Antibody Fv variants against a putative Se/S carrier protein-like domain

The target is a putative Se/S carrier protein-like domain-containing protein from Synergistota, or possibly one domain of it: MECIATFETTHMALLFERTMRKNGLNVKIVPVPRSLSSSCGLACRYPCEEEERVRSMVQEGQIDVSGYHRL

The starting Fv has these heavy chain (HC) and light chain (LC) variable domains, each numbered sequentially: VH: QVQLVQSGAEVKKPGASVKVSCKAFGYTFTRYDMHWVRQAPGQGLEWVGWINPRNGRTNYAQKFQGRVTMTRDTSISTAYMELSRLRSDDTAVYYCARENPARMMFDIWGQGTMVTVSS VL: DIQMTQSPSSVSASVGDRVTIACRASESIFLVLNWYQQRPGKAPQLLIYAASKLQSGVPSRFSGSGSGTDFTLTINSLQPEDFATYYCQQPKSTLVTFGGGTKLEIK

Computed backbone of the complex, before any changes:
Amino acid sequence: MECIATFETTHMALLFERTMRKNGLNVKIVPVPRSLSSSCGLACRYPCEEEERVRSMVQEGQIDVSGYHRL
Amino acid sequence: QVQLVQSGAEVKKPGASVKVSCKAFGYTFTRYDMHWVRQAPGQGLEWVGWINPRNGRTNYAQKFQGRVTMTRDTSISTAYMELSRLRSDDTAVYYCARENPARMMFDIWGQGTMVTVSS
Amino acid sequence: DIQMTQSPSSVSASVGDRVTIACRASESIFLVLNWYQQRPGKAPQLLIYAASKLQSGVPSRFSGSGSGTDFTLTINSLQPEDFATYYCQQPKSTLVTFGGGTKLEIK
Repeated sequence: MECIATFETTHMALLFERTMRKNGLNVKIVPVPRSLSSSCGLACRYPCEEEERVRSMVQEGQIDVSGYHRL
Repeated sequence: QVQLVQSGAEVKKPGASVKVSCKAFGYTFTRYDMHWVRQAPGQGLEWVGWINPRNGRTNYAQKFQGRVTMTRDTSISTAYMELSRLRSDDTAVYYCARENPARMMFDIWGQGTMVTVSS
Repeated sequence: DIQMTQSPSSVSASVGDRVTIACRASESIFLVLNWYQQRPGKAPQLLIYAASKLQSGVPSRFSGSGSGTDFTLTINSLQPEDFATYYCQQPKSTLVTFGGGTKLEIK
């Protein structure tokens, strides 16, 4: 089951991806799904079972995530 | 004042090991990844690897896998790079550099440590 | 590994000249591209991050542009202190790489 994070800026999307990868979490930058609205054309997919870990790293790194969605 | 201060120059023979230190001042050591970059005489910058000083996680350039070990001592805010089985083409200045995680760039560099490997 | 190709490898110029340096990535790095200056005998110093953003204290004669795979550093009206070597760097990957450098020499 896959989850997706959305962002206000390309910079935050790329920072999110790199932060997760540096902590050993496999994530993927993807185009924002058509069902979602975003001011940035990029989103990032991650395994939903990692949600708690993802949110902890986002808070610690002060990454500005605009939304979390289940696909 | 934020700065990185490295250990002094080293002269080594082929086959030996060297351990370079990098002491951090003026910031929370565990909040910033530390990178190592080397530069052979007259050559460009070559990335060696990084260490996360909070948990000790590392990542090395493939060229250095099996020969480099990066460690840290958080009690003295010091990062270390050890390179083993030295050969003459390891002669270089070795820099430590702090990565600003929000901006994804190296904002503070150490002064460099010259390591000379000669028979 | 993301390969970074810089051109030219060296350039001769005079004080007051405009110089342009190119950097190409082997795959898209979006805007995650930095420029460093290294004066002889000194550690590198950050000039530009995120392709176009000037680091604090960097003179406005330096500018960066580009995204994706093709990037440019421009120095307007060269000053004596600008004669140095310039490196691009991608930190998009967890495996960081630098360009080969561009040495800017006085004509």

All structures and binding outcomes described here are computer predictions, not measurements.

Round 1 makes the substitution LC P91D in CDR-L3, and the variant ranks about level with the starting design. The proline uses its backbone to hydrogen bond with target R18, whereas the aspartate forms a salt bridge with that arginine. Elsewhere, HC P101 gains a backbone hydrogen bond to R18, and LC V32 loses its packing against target L14. The gains and losses may cancel, and the starting design remains the current lead.

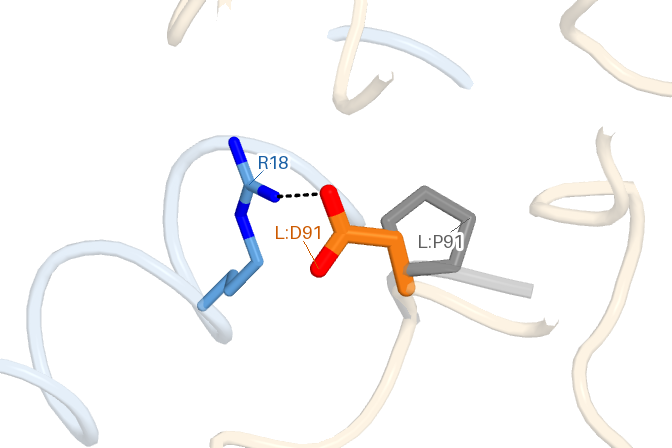
LC P91D is shown with target R18, with the old side chain in gray, the new one in orange and the target residue in blue. In every panel, a dashed line is a polar contact in that particular model; the text follows the consensus of the predictions, so the two can differ.

Round 2 tests HC R57G in CDR-H2, and predicted binding is weaker. The arginine donates a hydrogen bond to the backbone of target K22, near the end of a helix, where carbonyl groups are often free to accept one. Glycine has no side chain to span that distance and makes no stable contact with the target. The missing bond, perhaps along with a more flexible loop, is the likely cost, and the arginine stays.

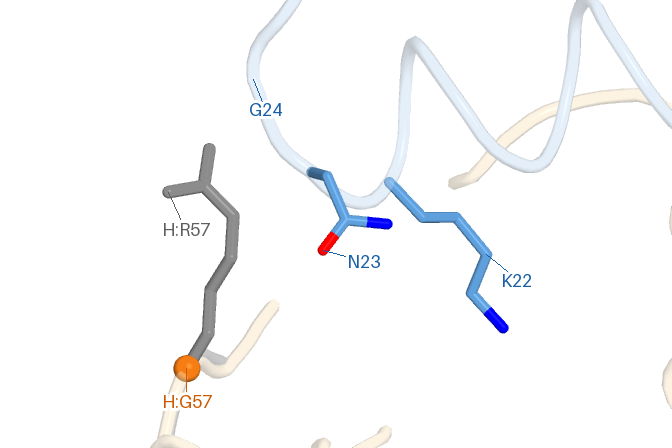
HC R57G is shown with target K22, N23 and G24.

In round 3, HC A102R in CDR-H3 ranks higher than the current lead. The alanine contributes only a hydrogen bond from its backbone to target H11. Arginine keeps that bond and extends to a target loop, where it hydrogen bonds to the backbone of Q62 and forms a salt bridge with D64. HC R57 also comes to rest against target N23. A long, positively charged side chain appears to suit this position because it reaches polar partners beyond the range of a methyl group. The variant becomes the current lead.

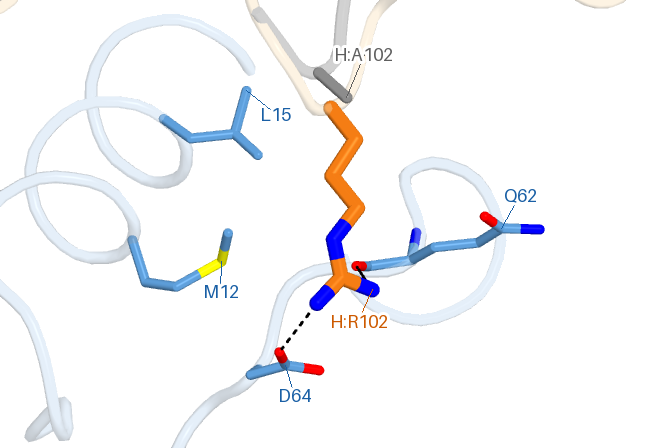
HC A102R is shown with target M12, L15, Q62 and D64.

Round 4 changes the same position with HC R102P, which ranks lower. Proline preserves the backbone hydrogen bond to target H11 and lies against target Q62, but the hydrogen bond to the Q62 backbone and the salt bridge with target D64 are gone. Nonpolar contact from a compact ring seems a poor exchange for those interactions, so the substitution is dropped.

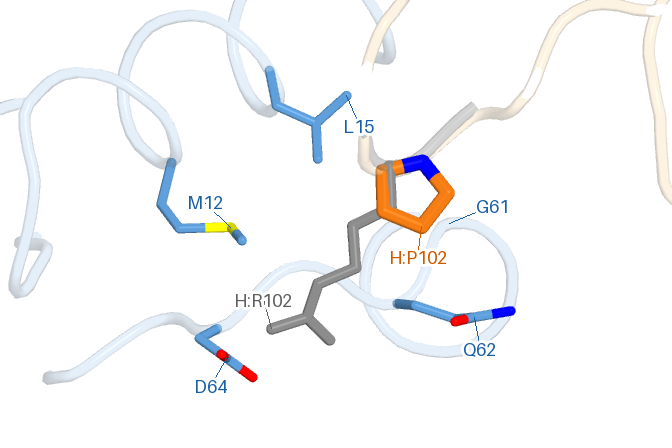
HC R102P is shown with target M12, L15, G61, Q62 and D64.

With HC R102S in round 5, predicted binding is weaker than for the current lead. Serine retains only the backbone hydrogen bond to target H11, just as alanine did. Its hydroxyl can form hydrogen bonds, but it is uncharged and probably sits too close to the main chain to replace the arginine's links to target Q62 and D64. Arginine is kept.

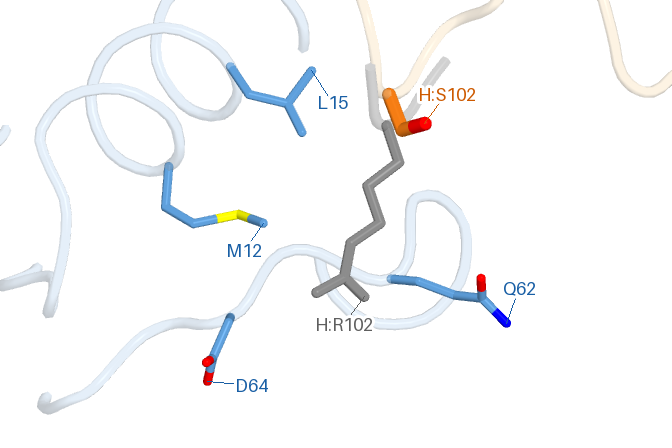
HC R102S is shown with target M12, L15, Q62 and D64.

Round 6 introduces HC R54K in CDR-H2 and leaves the ranking essentially unchanged. In the current lead, this arginine forms a salt bridge with E60 on a target helix, and lysine makes the same pairing. Either a guanidinium or an amino group can apparently supply the charge when carried on a long, flexible side chain. With no clear gain, the current lead keeps HC R54.

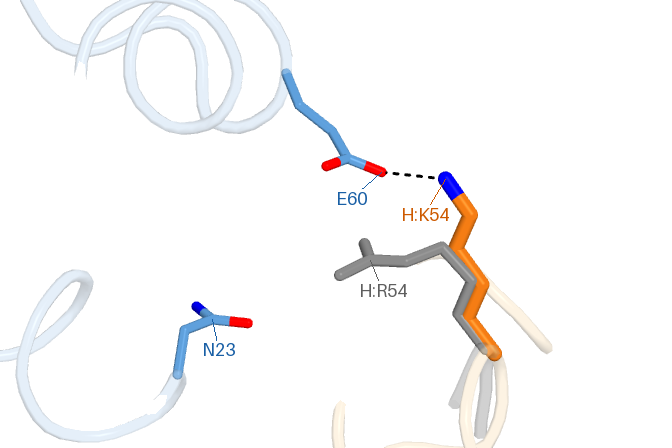
HC R54K is shown with target N23 and E60.

The round 7 variant, HC R103G in CDR-H3, ranks lower. Arginine and glycine alike only graze target H11, so the contacts do not explain the result. One possibility is that glycine, which allows many more backbone conformations, loosens the loop between the interface residues HC R102 and M104. The substitution is not carried forward.

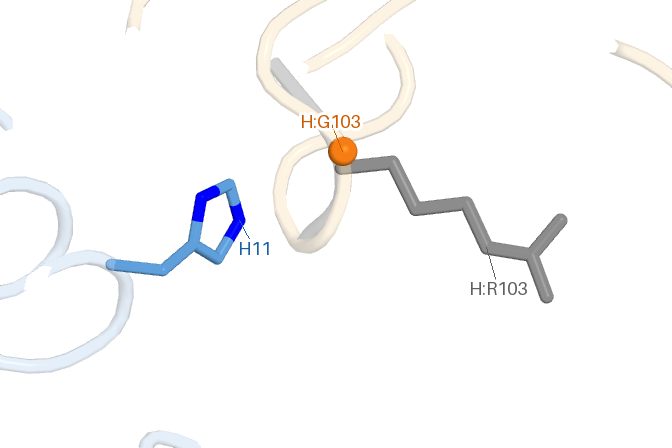
HC R103G is shown with target H11.

Round 8 places LC T94W in CDR-L3, and predicted binding is much weaker. The threonine fits against target R21 and K22, whose long side chains offer nonpolar surface beneath their charged tips. Tryptophan still meets K22 but loses R21. The size of the drop suggests that the bulky indole is hard to accommodate where a small, branched residue sits close to the helix, although the contacts alone do not establish this. Threonine stays.

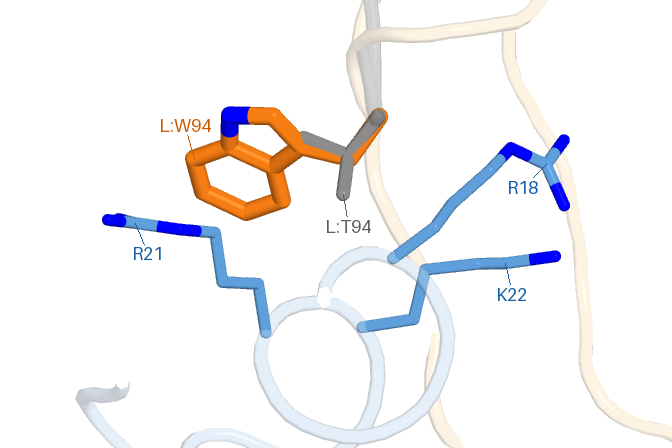
LC T94W is shown with target R18, R21 and K22.

In round 9, HC D33E in CDR-H1 makes little difference to predicted binding. The aspartate forms a salt bridge with target K22, and glutamate maintains it while adding some packing against the lysine. The site seems to tolerate an extra methylene group without benefiting from it, perhaps because the flexible lysine can adjust to either acid. The current lead is unchanged.

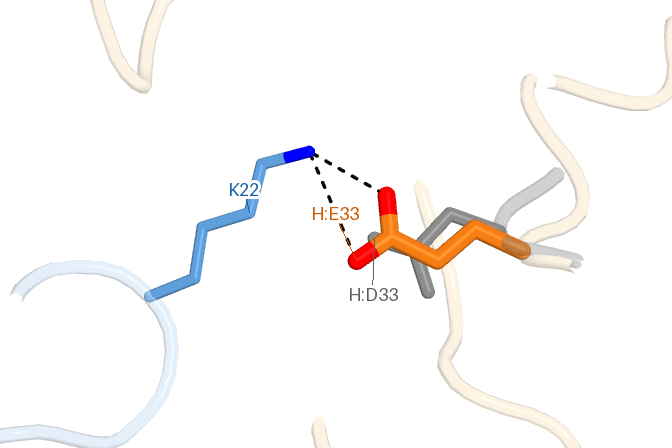
HC D33E is shown with target K22.

Round 10 tries HC D33Q, and the variant ranks lower. Glutamine lies against target K22 and hydrogen bonds to it, but cannot reproduce the aspartate's salt bridge. The comparison with round 9 is useful because glutamine and glutamate are nearly the same size and both pack against the lysine. Only the acid matches the current lead, which points to negative charge as the important property. HC D33 is retained.

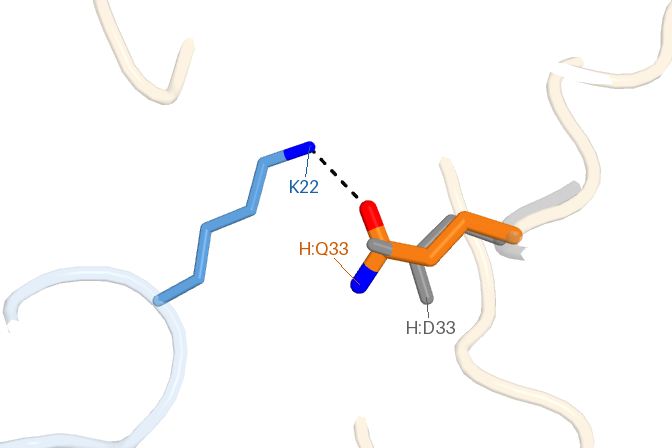
HC D33Q is shown with target K22.

Round 11 makes HC P101D in CDR-H3, and the ranking holds about steady. Like the proline, the aspartate has only marginal contact with target L15 and R18, and it forms no salt bridge with the arginine. Next door, HC R102 gains a hydrogen bond to the backbone of target G61 and loses its salt bridge with target D64. Placing an acid near a basic residue does not guarantee that they pair, and the substitution is set aside.

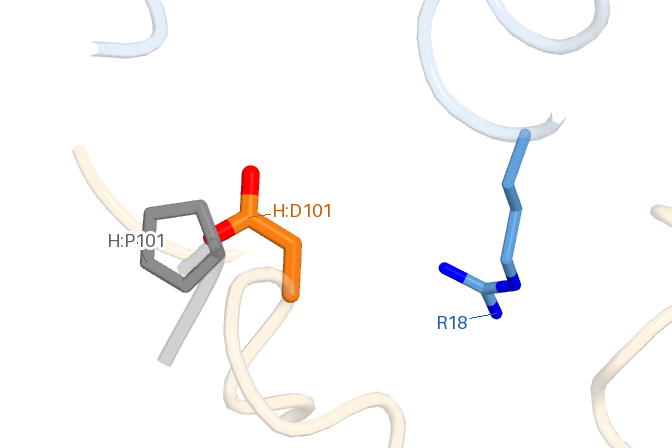
HC P101D is shown with target R18.

For HC R102N in round 12, predicted binding is weaker. The backbone hydrogen bond to target H11 survives, but the short, neutral amide replaces neither the hydrogen bond to target Q62 nor the salt bridge with target D64. Alanine, proline, serine and asparagine all keep the H11 bond, and all rank below arginine. Its advantage therefore probably lies in reach and positive charge, although these variants do not separate the two.

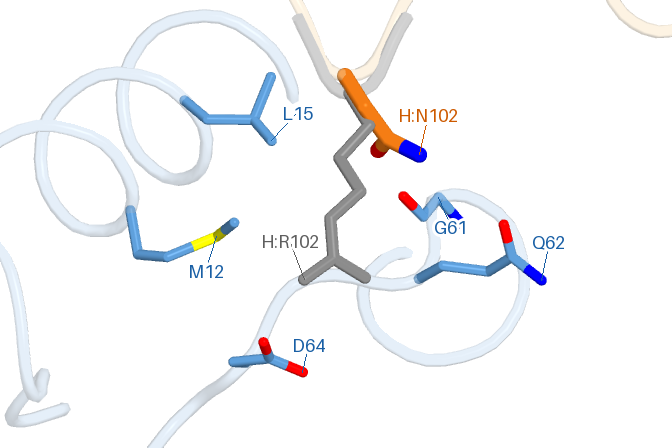
HC R102N is shown with target M12, L15, G61, Q62 and D64.

Round 13 tests HC P101M, which ranks higher. Methionine brushes target L15 and R18, as proline does, and also comes just within reach of target K22. Meanwhile, HC R57 loses its hydrogen bond to the K22 backbone. These contacts do not readily account for the gain. Simply removing proline is unlikely to be enough, since aspartate brings no benefit, so a flexible, nonpolar side chain may better suit this edge of the interface. HC P101M joins HC A102R in the current lead.

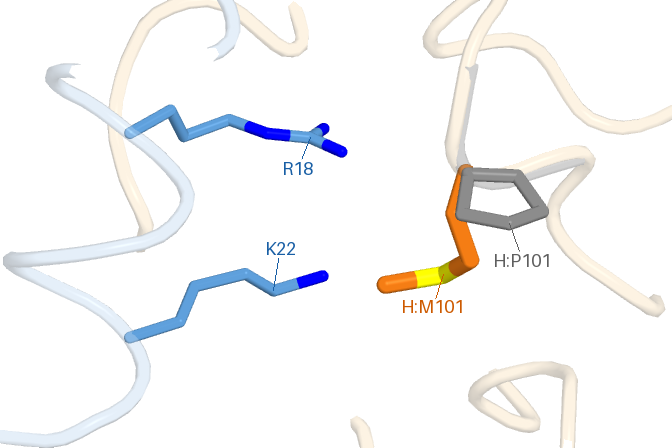
HC P101M is shown with target R18 and K22.

In round 14, LC F30L in CDR-L1 gives weaker predicted binding. In the current lead, the phenylalanine covers target T10, L14 on the helix and L42 on a strand, whereas leucine reaches only L14. Elsewhere, LC K92 recovers a salt bridge with target E17 that is also seen in the starting design, and HC R102 loses its own with target D64. Both side chains at LC position 30 are hydrophobic, so the breadth of the aromatic ring is probably what lets it span the patch. Phenylalanine is kept.

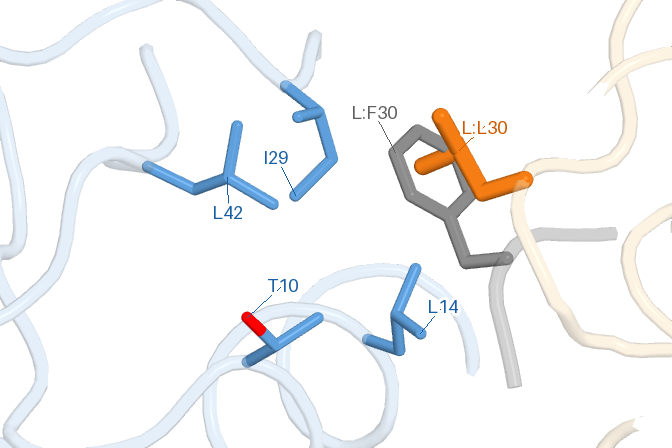
LC F30L is shown with target T10, L14, I29 and L42.

Round 15 introduces HC E99D in CDR-H3, and predicted binding is stronger. Glutamate and aspartate each form salt bridges with target R18 and K22, so the contact changes lie elsewhere. HC R57 regains its hydrogen bond to the K22 backbone and no longer sits near the like charge of target R53, while LC K92 pairs with target E17. The shorter acid may let the Fv settle into a position that suits these surrounding residues. The substitution is carried forward.

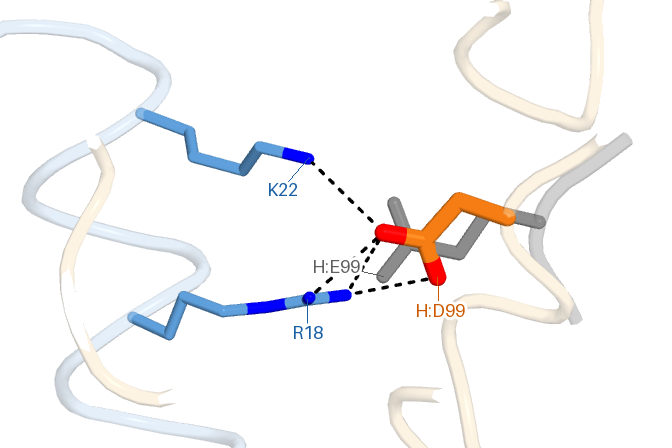
HC E99D is shown with target R18 and K22.

The best design of the series carries HC E99D/P101M/A102R and ranks far higher than the starting design. Its interface is predicted with confidence, and its sequence is: VH: QVQLVQSGAEVKKPGASVKVSCKAFGYTFTRYDMHWVRQAPGQGLEWVGWINPRNGRTNYAQKFQGRVTMTRDTSISTAYMELSRLRSDDTAVYYCARDNMRRMMFDIWGQGTMVTVSS VL: DIQMTQSPSSVSASVGDRVTIACRASESIFLVLNWYQQRPGKAPQLLIYAASKLQSGVPSRFSGSGSGTDFTLTINSLQPEDFATYYCQQPKSTLVTFGGGTKLEIK

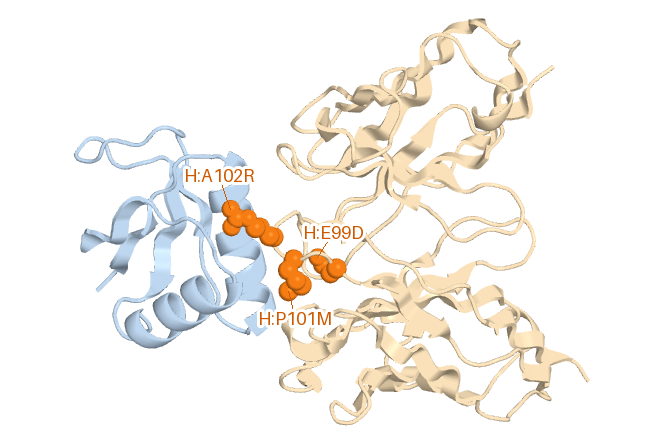
The whole final complex is shown with the target in pale blue, the Fv in pale orange and the side chains of HC E99D/P101M/A102R as orange spheres.

Against this target, the predictions favor a binder that meets the basic helix residues R18 and K22 with acids. Aspartate is preferred to glutamate at HC 99, while either serves at HC 33. Around these salt bridges, HC W50 lies against target K22, HC R57 bonds to the K22 backbone, and the compact LC T94 fits against target R21 and K22. Positive charge suits the target's acidic sites. Arginine at HC 102 reaches the target loop bearing Q62 and D64, and in the final model it also rests on target M12 and L15. Arginine or lysine at HC 54 pairs with target E60, and LC K92 pairs with target E17.

For the target's nonpolar surface, the predictions favor phenylalanine at LC 30, across target L14 and L42. HC M104 and LC V32 also cover target L14, though neither is varied here. Methionine is the preferred residue of those tried at HC 101, even though its only firm contact in the final model is a backbone hydrogen bond to target R18. The changes to avoid are a neutral amide at HC 33, a short, uncharged residue at HC 102, glycine at HC 57 or HC 103, a smaller hydrophobic side chain at LC 30 and, above all, a residue as bulky as tryptophan at LC 94.